Designing a minibinder for an S1 RNA-binding domain

A surface that mixes exposed aromatic rings with charged side chains poses a double problem: a binder must cover the rings while leaving nearby polar groups with partners or water. Here that surface belonged to an S1 RNA-binding domain-containing protein from Streptomycetaceae. All structures and binding effects were computed predictions, and none was measured.

Target sequence: MIIAEMRSGQVTLSLKALQEDPLIRFADQAGRILNGPITKIVPFGVFVQLAPDIVGFLHLSELTDEPAETPDQLVDEGQLITVKVAEVDLQRHRVRLGAAGGADGS

Starting binder, 72 residues: SARELLDAFREMVRELVNEVGSEALRRFGNRIISYFEALLNAGREAEVENEIGYAEDNFRAAYLKEKRKLAQ

Predicted structure:
Amino acid sequence: MIIAEMRSGQVTLSLKALQEDPLIRFADQAGRILNGPITKIVPFGVFVQLAPDIVGFLHLSELTDEPAETPDQLVDEGQLITVKVAEVDLQRHRVRLGAAGGADGS
Amino acid sequence: SARELLDAFREMVRELVNEVGSEALRRFGNRIISYFEALLNAGREAEVENEIGYAEDNFRAAYLKEKRKLAQ
Repeated sequence: MIIAEMRSGQVTLSLKALQEDPLIRFADQAGRILNGPITKIVPFGVFVQLAPDIVGFLHLSELTDEPAETPDQLVDEGQLITVKVAEVDLQRHRVRLGAAGGADGS
Repeated sequence: SARELLDAFREMVRELVNEVGSEALRRFGNRIISYFEALLNAGREAEVENEIGYAEDNFRAAYLKEKRKLAQ
């Protein structure tokens, strides 16, 4: 029994809530290379859909070394992009992405 | 609130830009702030709340890069 029950007072332990957090289940993907569509372009990078309820963020610095360029000049919303899962931050509920390297054959 | 989050982001930008004195960092920060101001003016507060943490992380990374240039 992973869940300990306390019937008096109807206390529910938080372990079940942790197992239901889709980000916790996604944490084992850190270091993996995934492919997903860009869902939004912002001045500091792009958001990429990695799973139905998981969106990761790719910093502008992973797209270009030229700070004068904006991400919308480099990629389009809806475009499939290959990314690496660089960090899954459970505390902040964030997924940081990195470039997949030279494997992008275009 | 989304406004409170943006105000904190502004304060962080001011603090970090003043520390390193980088115009590139100032321009980057102002571009991000203008984006979030436009979202708030359009009533898109949930987007500010979802995105501003990523902007903070990215801005701090840019700040560290500028700071290393000064320490060279």

The binder's second helix (Phe28, Ile32, Tyr35, Phe36) and third helix (Tyr54, Ala55, Asn58) surrounded the target's Phe44. Binder Glu47 and Glu51 paired with target Lys40. Each variant was made from, and compared with, the template, meaning the best design so far.

F36W/D57R was computed to be unfavorable. Binder Trp36 lay against target Phe44, as Phe36 had. Binder Arg57 traded the aspartate's salt bridge to target Arg94 for one to Glu87, and came close to the like charge of Arg96. Repulsion may have contributed, but neither edit was isolated.

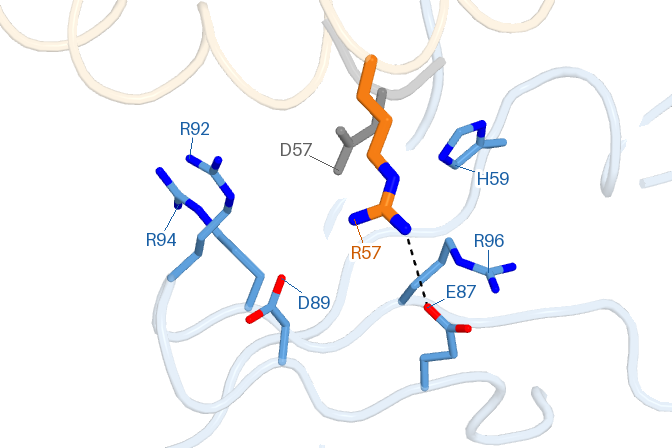
D57R near target Glu87, Arg94 and Arg96, with the old side chain gray, the new one orange and target residues blue. These views use one predicted model apiece and draw its polar contacts as dashes; a bond that most other predictions lack is treated as absent in the text.

A55E/D57Y was computed to be strongly unfavorable, and no reliable complex emerged. In the template, binder Ala55 touched target Phe44 and Asp57 paired with target Arg94. A bulky carboxylate beside the ring could have been costly, as could losing the salt bridge.

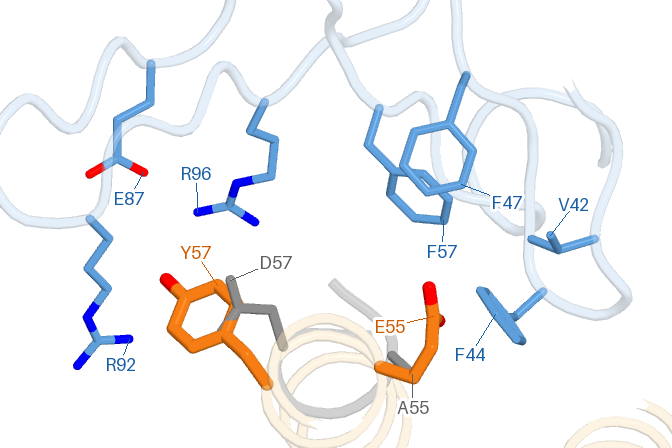
A55E/D57Y with target Phe44, Phe47, Phe57 and Arg96.

The single edit F36D was computed to be unfavorable. Binder Phe36 had rested on target Phe44, whereas the short aspartate made no lasting contact. Binder Tyr35 also lost its hydrogen bond to target Lys40, suggesting a disturbance beyond the edited site.

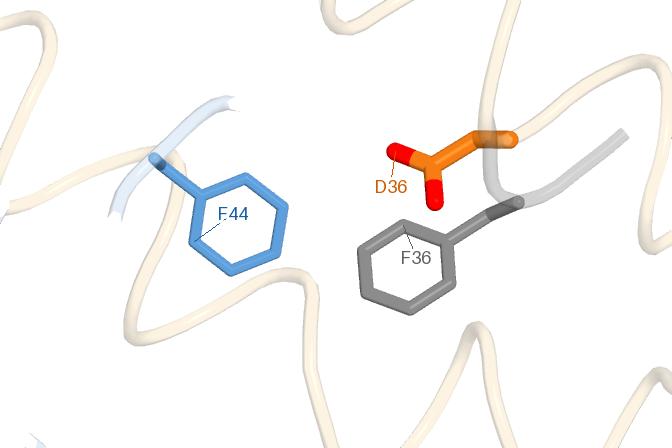
F36D beside target Phe44.

Y54I/K65R was computed to be favorable and became the template. Binder Ile54 kept the tyrosine's contacts with target Phe44, Phe57 and Arg94 but gave up Phe47. Binder Arg65 grazed target Ser61, where the lysine had held no steady contact. These small differences did not explain the gain.

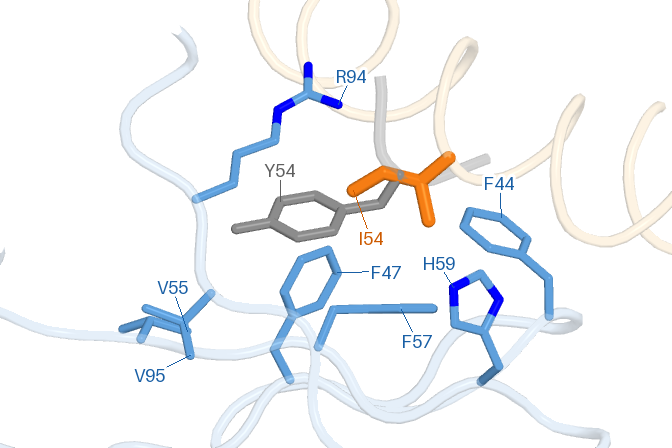
Y54I among target Phe44, Phe47, Phe57 and Arg94.

For R31N/E51Y, the computed effect was unfavorable. Binder Arg31 had lain against target Pro43 and Thr70 and hydrogen-bonded to the Ala68 backbone, while the shorter asparagine only skimmed that region. Binder Tyr51 still touched target Phe47 but could not replace the glutamate's salt bridge to Lys40, and Tyr35 lost its bond to that lysine too. Either edit could have cost useful polar contacts.

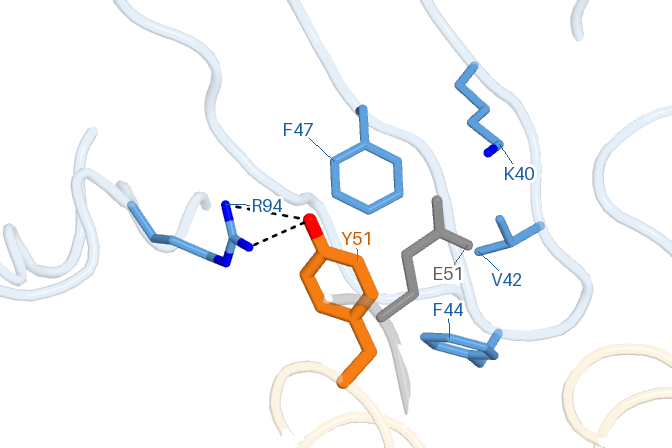
E51Y near target Lys40 and Phe47.

I54W/A61I was computed to be favorable, and both edits were carried forward. Binder Trp54 kept the isoleucine's partners and added target Phe47, Val95 and Arg96. A broad indole can cover both aromatic rings and the aliphatic stretches of arginines, which plausibly suited this patch. Binder Ile61 also reached target His59, which Ala61 had not, so the credit could not be divided.

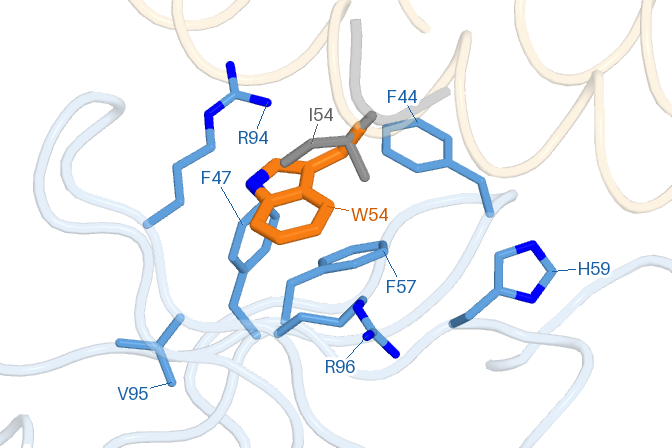
I54W among target Phe44, Phe47, Phe57, Arg94, Val95 and Arg96.

E49M/N58Q was computed to be favorable and replaced the template. Binder position 49 made no steady target contact as either residue. Binder Asn58 had touched target Phe44 and hydrogen-bonded to His59. Glutamine, one methylene longer, still touched both and bonded to the backbones of Leu60 and Ser61 and to the Ser61 side chain. That reach offered a likely explanation, although an indirect effect of Met49 remained possible.

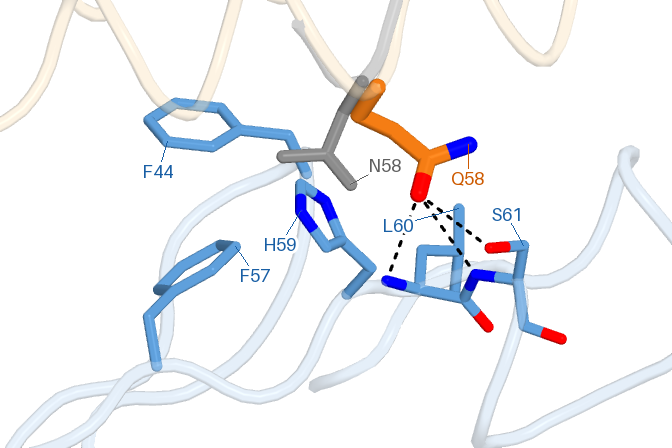
N58Q beside target Phe44, His59, Leu60 and Ser61.

I32T was computed to be about neutral, so the template stayed. The smaller, more polar threonine kept binder position 32 against target Phe44, apparently well enough. Binder Ile61's contact with target His59, which came and went between models, reappeared.

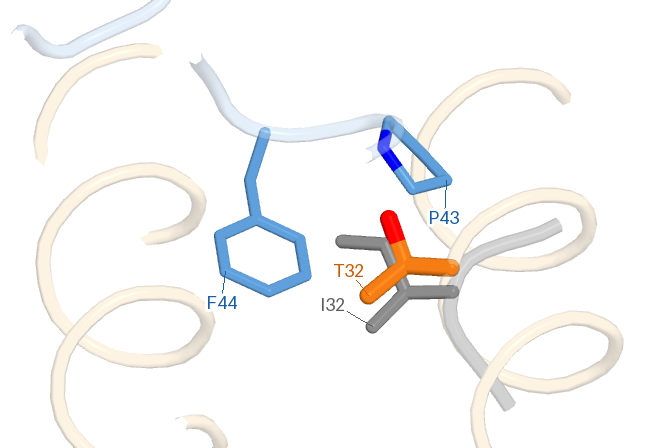
I32T beside target Pro43 and Phe44.

F36I/A55Q was computed to be strongly unfavorable, leaving no dependable binding pose. Both original binder residues had contacted target Phe44. As with Glu55 earlier, a longer side chain may have found no room in the alanine's place, but position 55 was never changed alone.

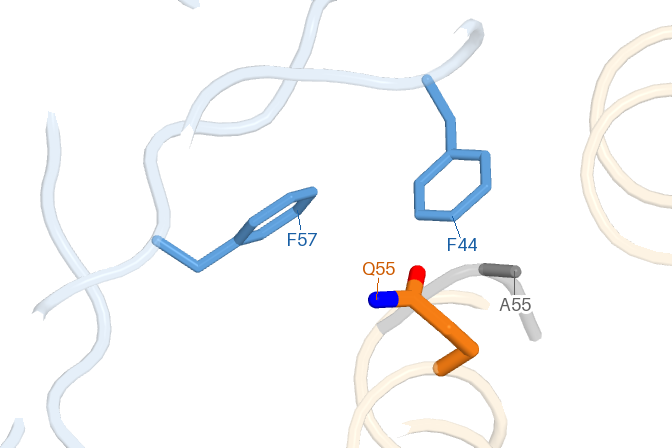
A55Q near target Phe44 and Phe57.

Q58K alone was computed to be strongly unfavorable. Binder Lys58 retained only target Phe44, losing His59 and the hydrogen bonds to Leu60 and Ser61. Binder Phe28 also left target Leu60. An amide both donates and accepts hydrogen bonds, whereas lysine only donates and carries a charge, which probably made it a poor substitute.

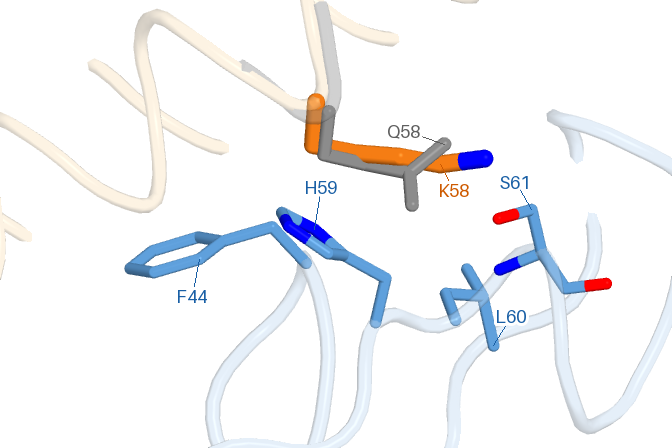
Q58K with target Phe44, His59, Leu60 and Ser61.

I32F/D57Q was computed to be roughly neutral and was not kept. Binder Phe32 added target Pro43 to its Phe44 contact. Binder Gln57 hydrogen-bonded to target His59, which Asp57 by now only brushed. The added contacts brought no evident gain.

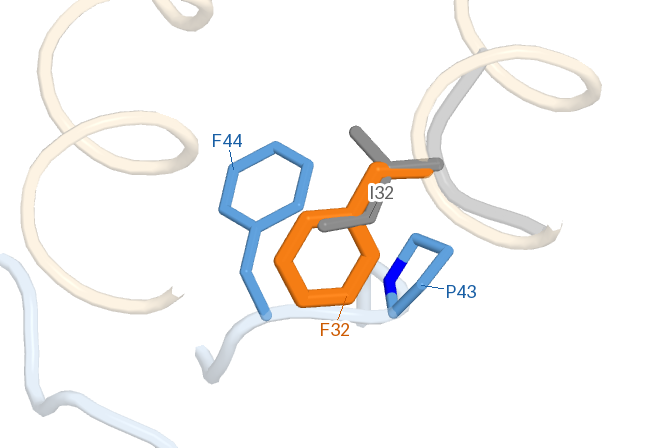
I32F beside target Pro43 and Phe44.

The effect of Y35A was computed to be strongly unfavorable, with no trustworthy pose remaining. Binder Tyr35 had spread across target Val42, Pro43 and Phe44 while hydrogen-bonding to Lys40. A methyl group offers neither that surface nor a hydroxyl, so the tyrosine appeared to be an anchor.

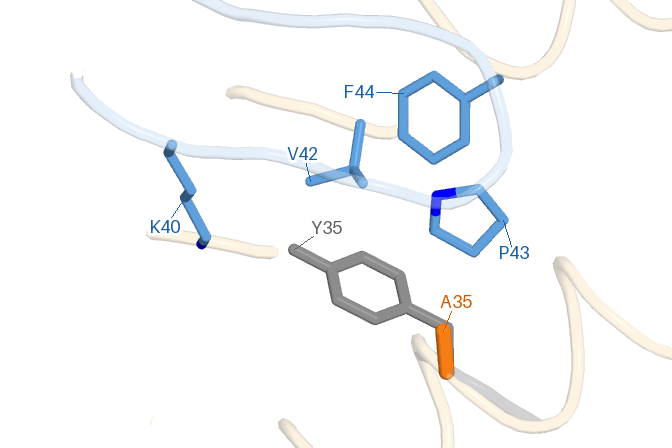
Y35A laid onto the template's pose, with target Lys40, Val42, Pro43 and Phe44.

W54Y/Q58R was computed to be strongly unfavorable. Binder Tyr54 gained a hydrogen bond to the target's Val95 backbone but lost the tryptophan's contacts with His59 and Arg96. Binder Arg58 touched target Phe44 and His59 without the glutamine's bonds to Leu60 and Ser61, and binder Phe28 lost Leu60.

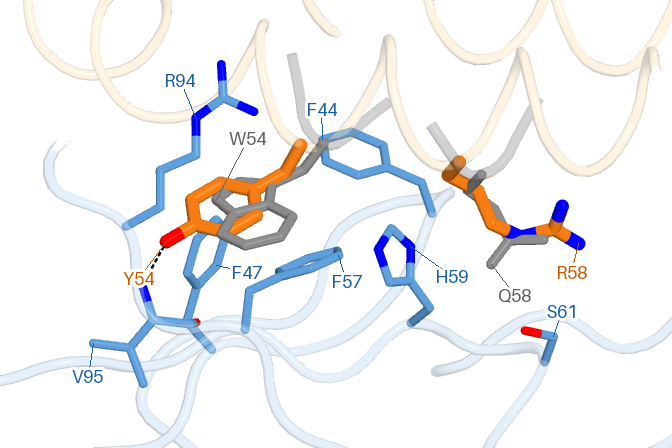
W54Y/Q58R among target Phe44, Phe47, Phe57, His59, Ser61, Arg94 and Val95.

Q58R by itself was also computed to be strongly unfavorable. The same hydrogen bonds vanished, binder Phe28 again left target Leu60, and binder Glu51 came away from target Phe44. Arginine was thus enough for a large loss even with Trp54 present, leaving the effect of W54Y unresolved. Like lysine, it seemed unable to stand in for the neutral amide.

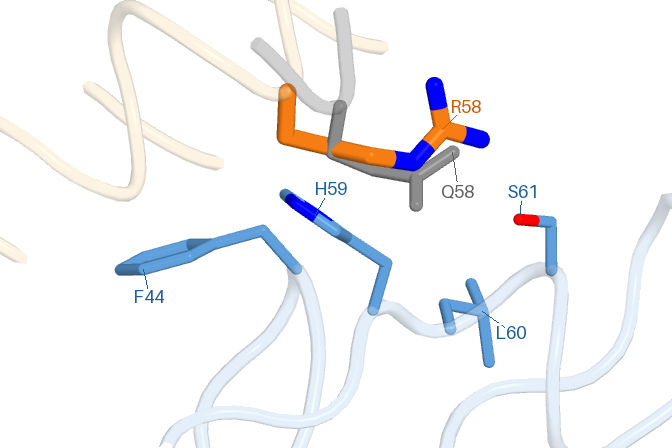
Q58R with target Phe44, His59, Leu60 and Ser61.

L5R was computed to be essentially neutral and was dropped. Position 5 lay in the binder's first helix, away from the interface, and neither side chain engaged the target.

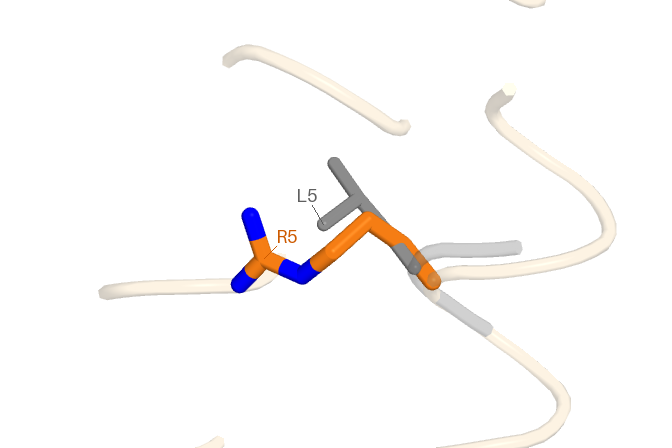
L5R, with no target residue close enough to draw.

F36E was computed to be about neutral, leaving the template in place. Binder Glu36 only brushed target Phe44, and binder Tyr35 lost its contacts with target Lys40 and Phe44. The contacts did not explain this tolerance. Aspartate had been unfavorable here, but on an earlier template, so chain length and context could not be separated.

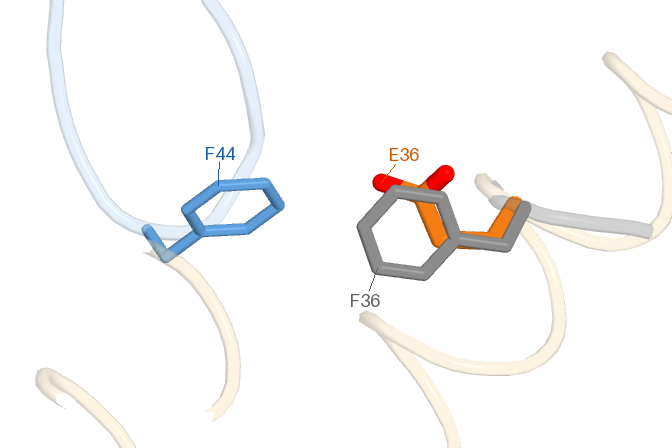
F36E beside target Phe44.

F28L was computed to be favorable and was retained. Binder Phe28 had rested against target Leu60, whereas leucine lightly touched Pro43, Leu60 and Pro67. Binder Arg31 regained its hydrogen bond to the target's Ala68 backbone, so the smaller side chain may have let this edge settle more closely.

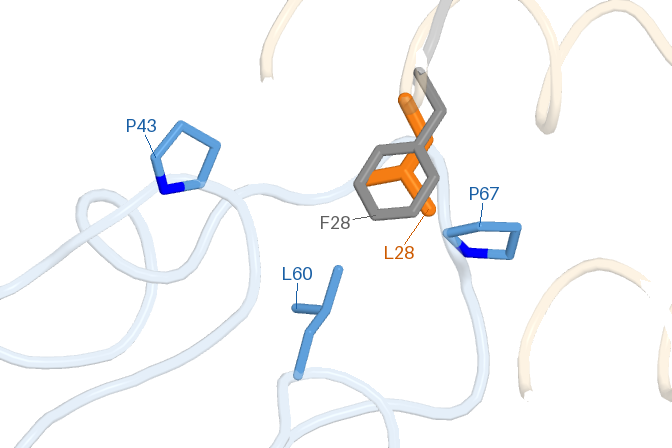
F28L near target Pro43, Leu60 and Pro67.

That variant was the best overall, computed to be far more favorable than the start, with a confidently predicted interface. It carried F28L/E49M/Y54W/N58Q/A61I/K65R, and its Arg65 now formed a salt bridge with the target's Asp65.

Final binder: SARELLDAFREMVRELVNEVGSEALRRLGNRIISYFEALLNAGREAEVMNEIGWAEDQFRIAYLREKRKLAQ

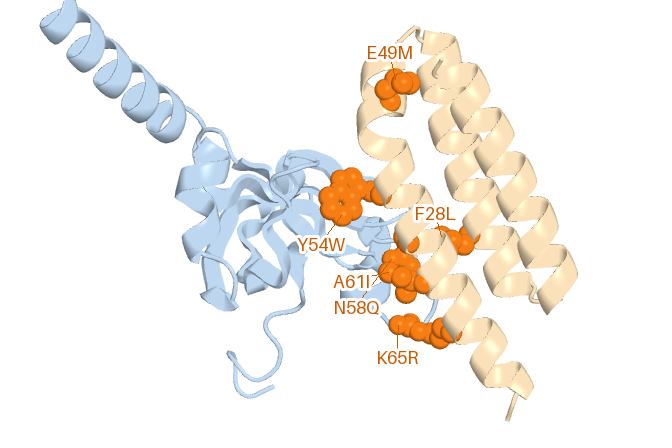
The final complex, with the target pale blue, the binder pale orange and side chains that differ from the start as orange spheres.

Taken together, the predictions favored a binder that enclosed target Phe44 and met the polar groups around it. The clearest needs were tyrosine at binder position 35, spanning target Val42 to Phe44 and reaching Lys40, and glutamine at 58, bonding to target Leu60 and Ser61. Leucine was preferred to phenylalanine at binder position 28. Paired edits supported, less directly, a broad tryptophan at 54 over target Phe47, Phe57 and Arg94, isoleucine at 61 against target His59, a small residue at 55, and keeping Arg31 and Glu51 for their polar partners. Binder positions 5 and 32 tolerated change, and 36 gave mixed results. The predictions argued against a positive side chain at 58, alanine at 35, aspartate at 36 and, more tentatively, long polar residues at 55.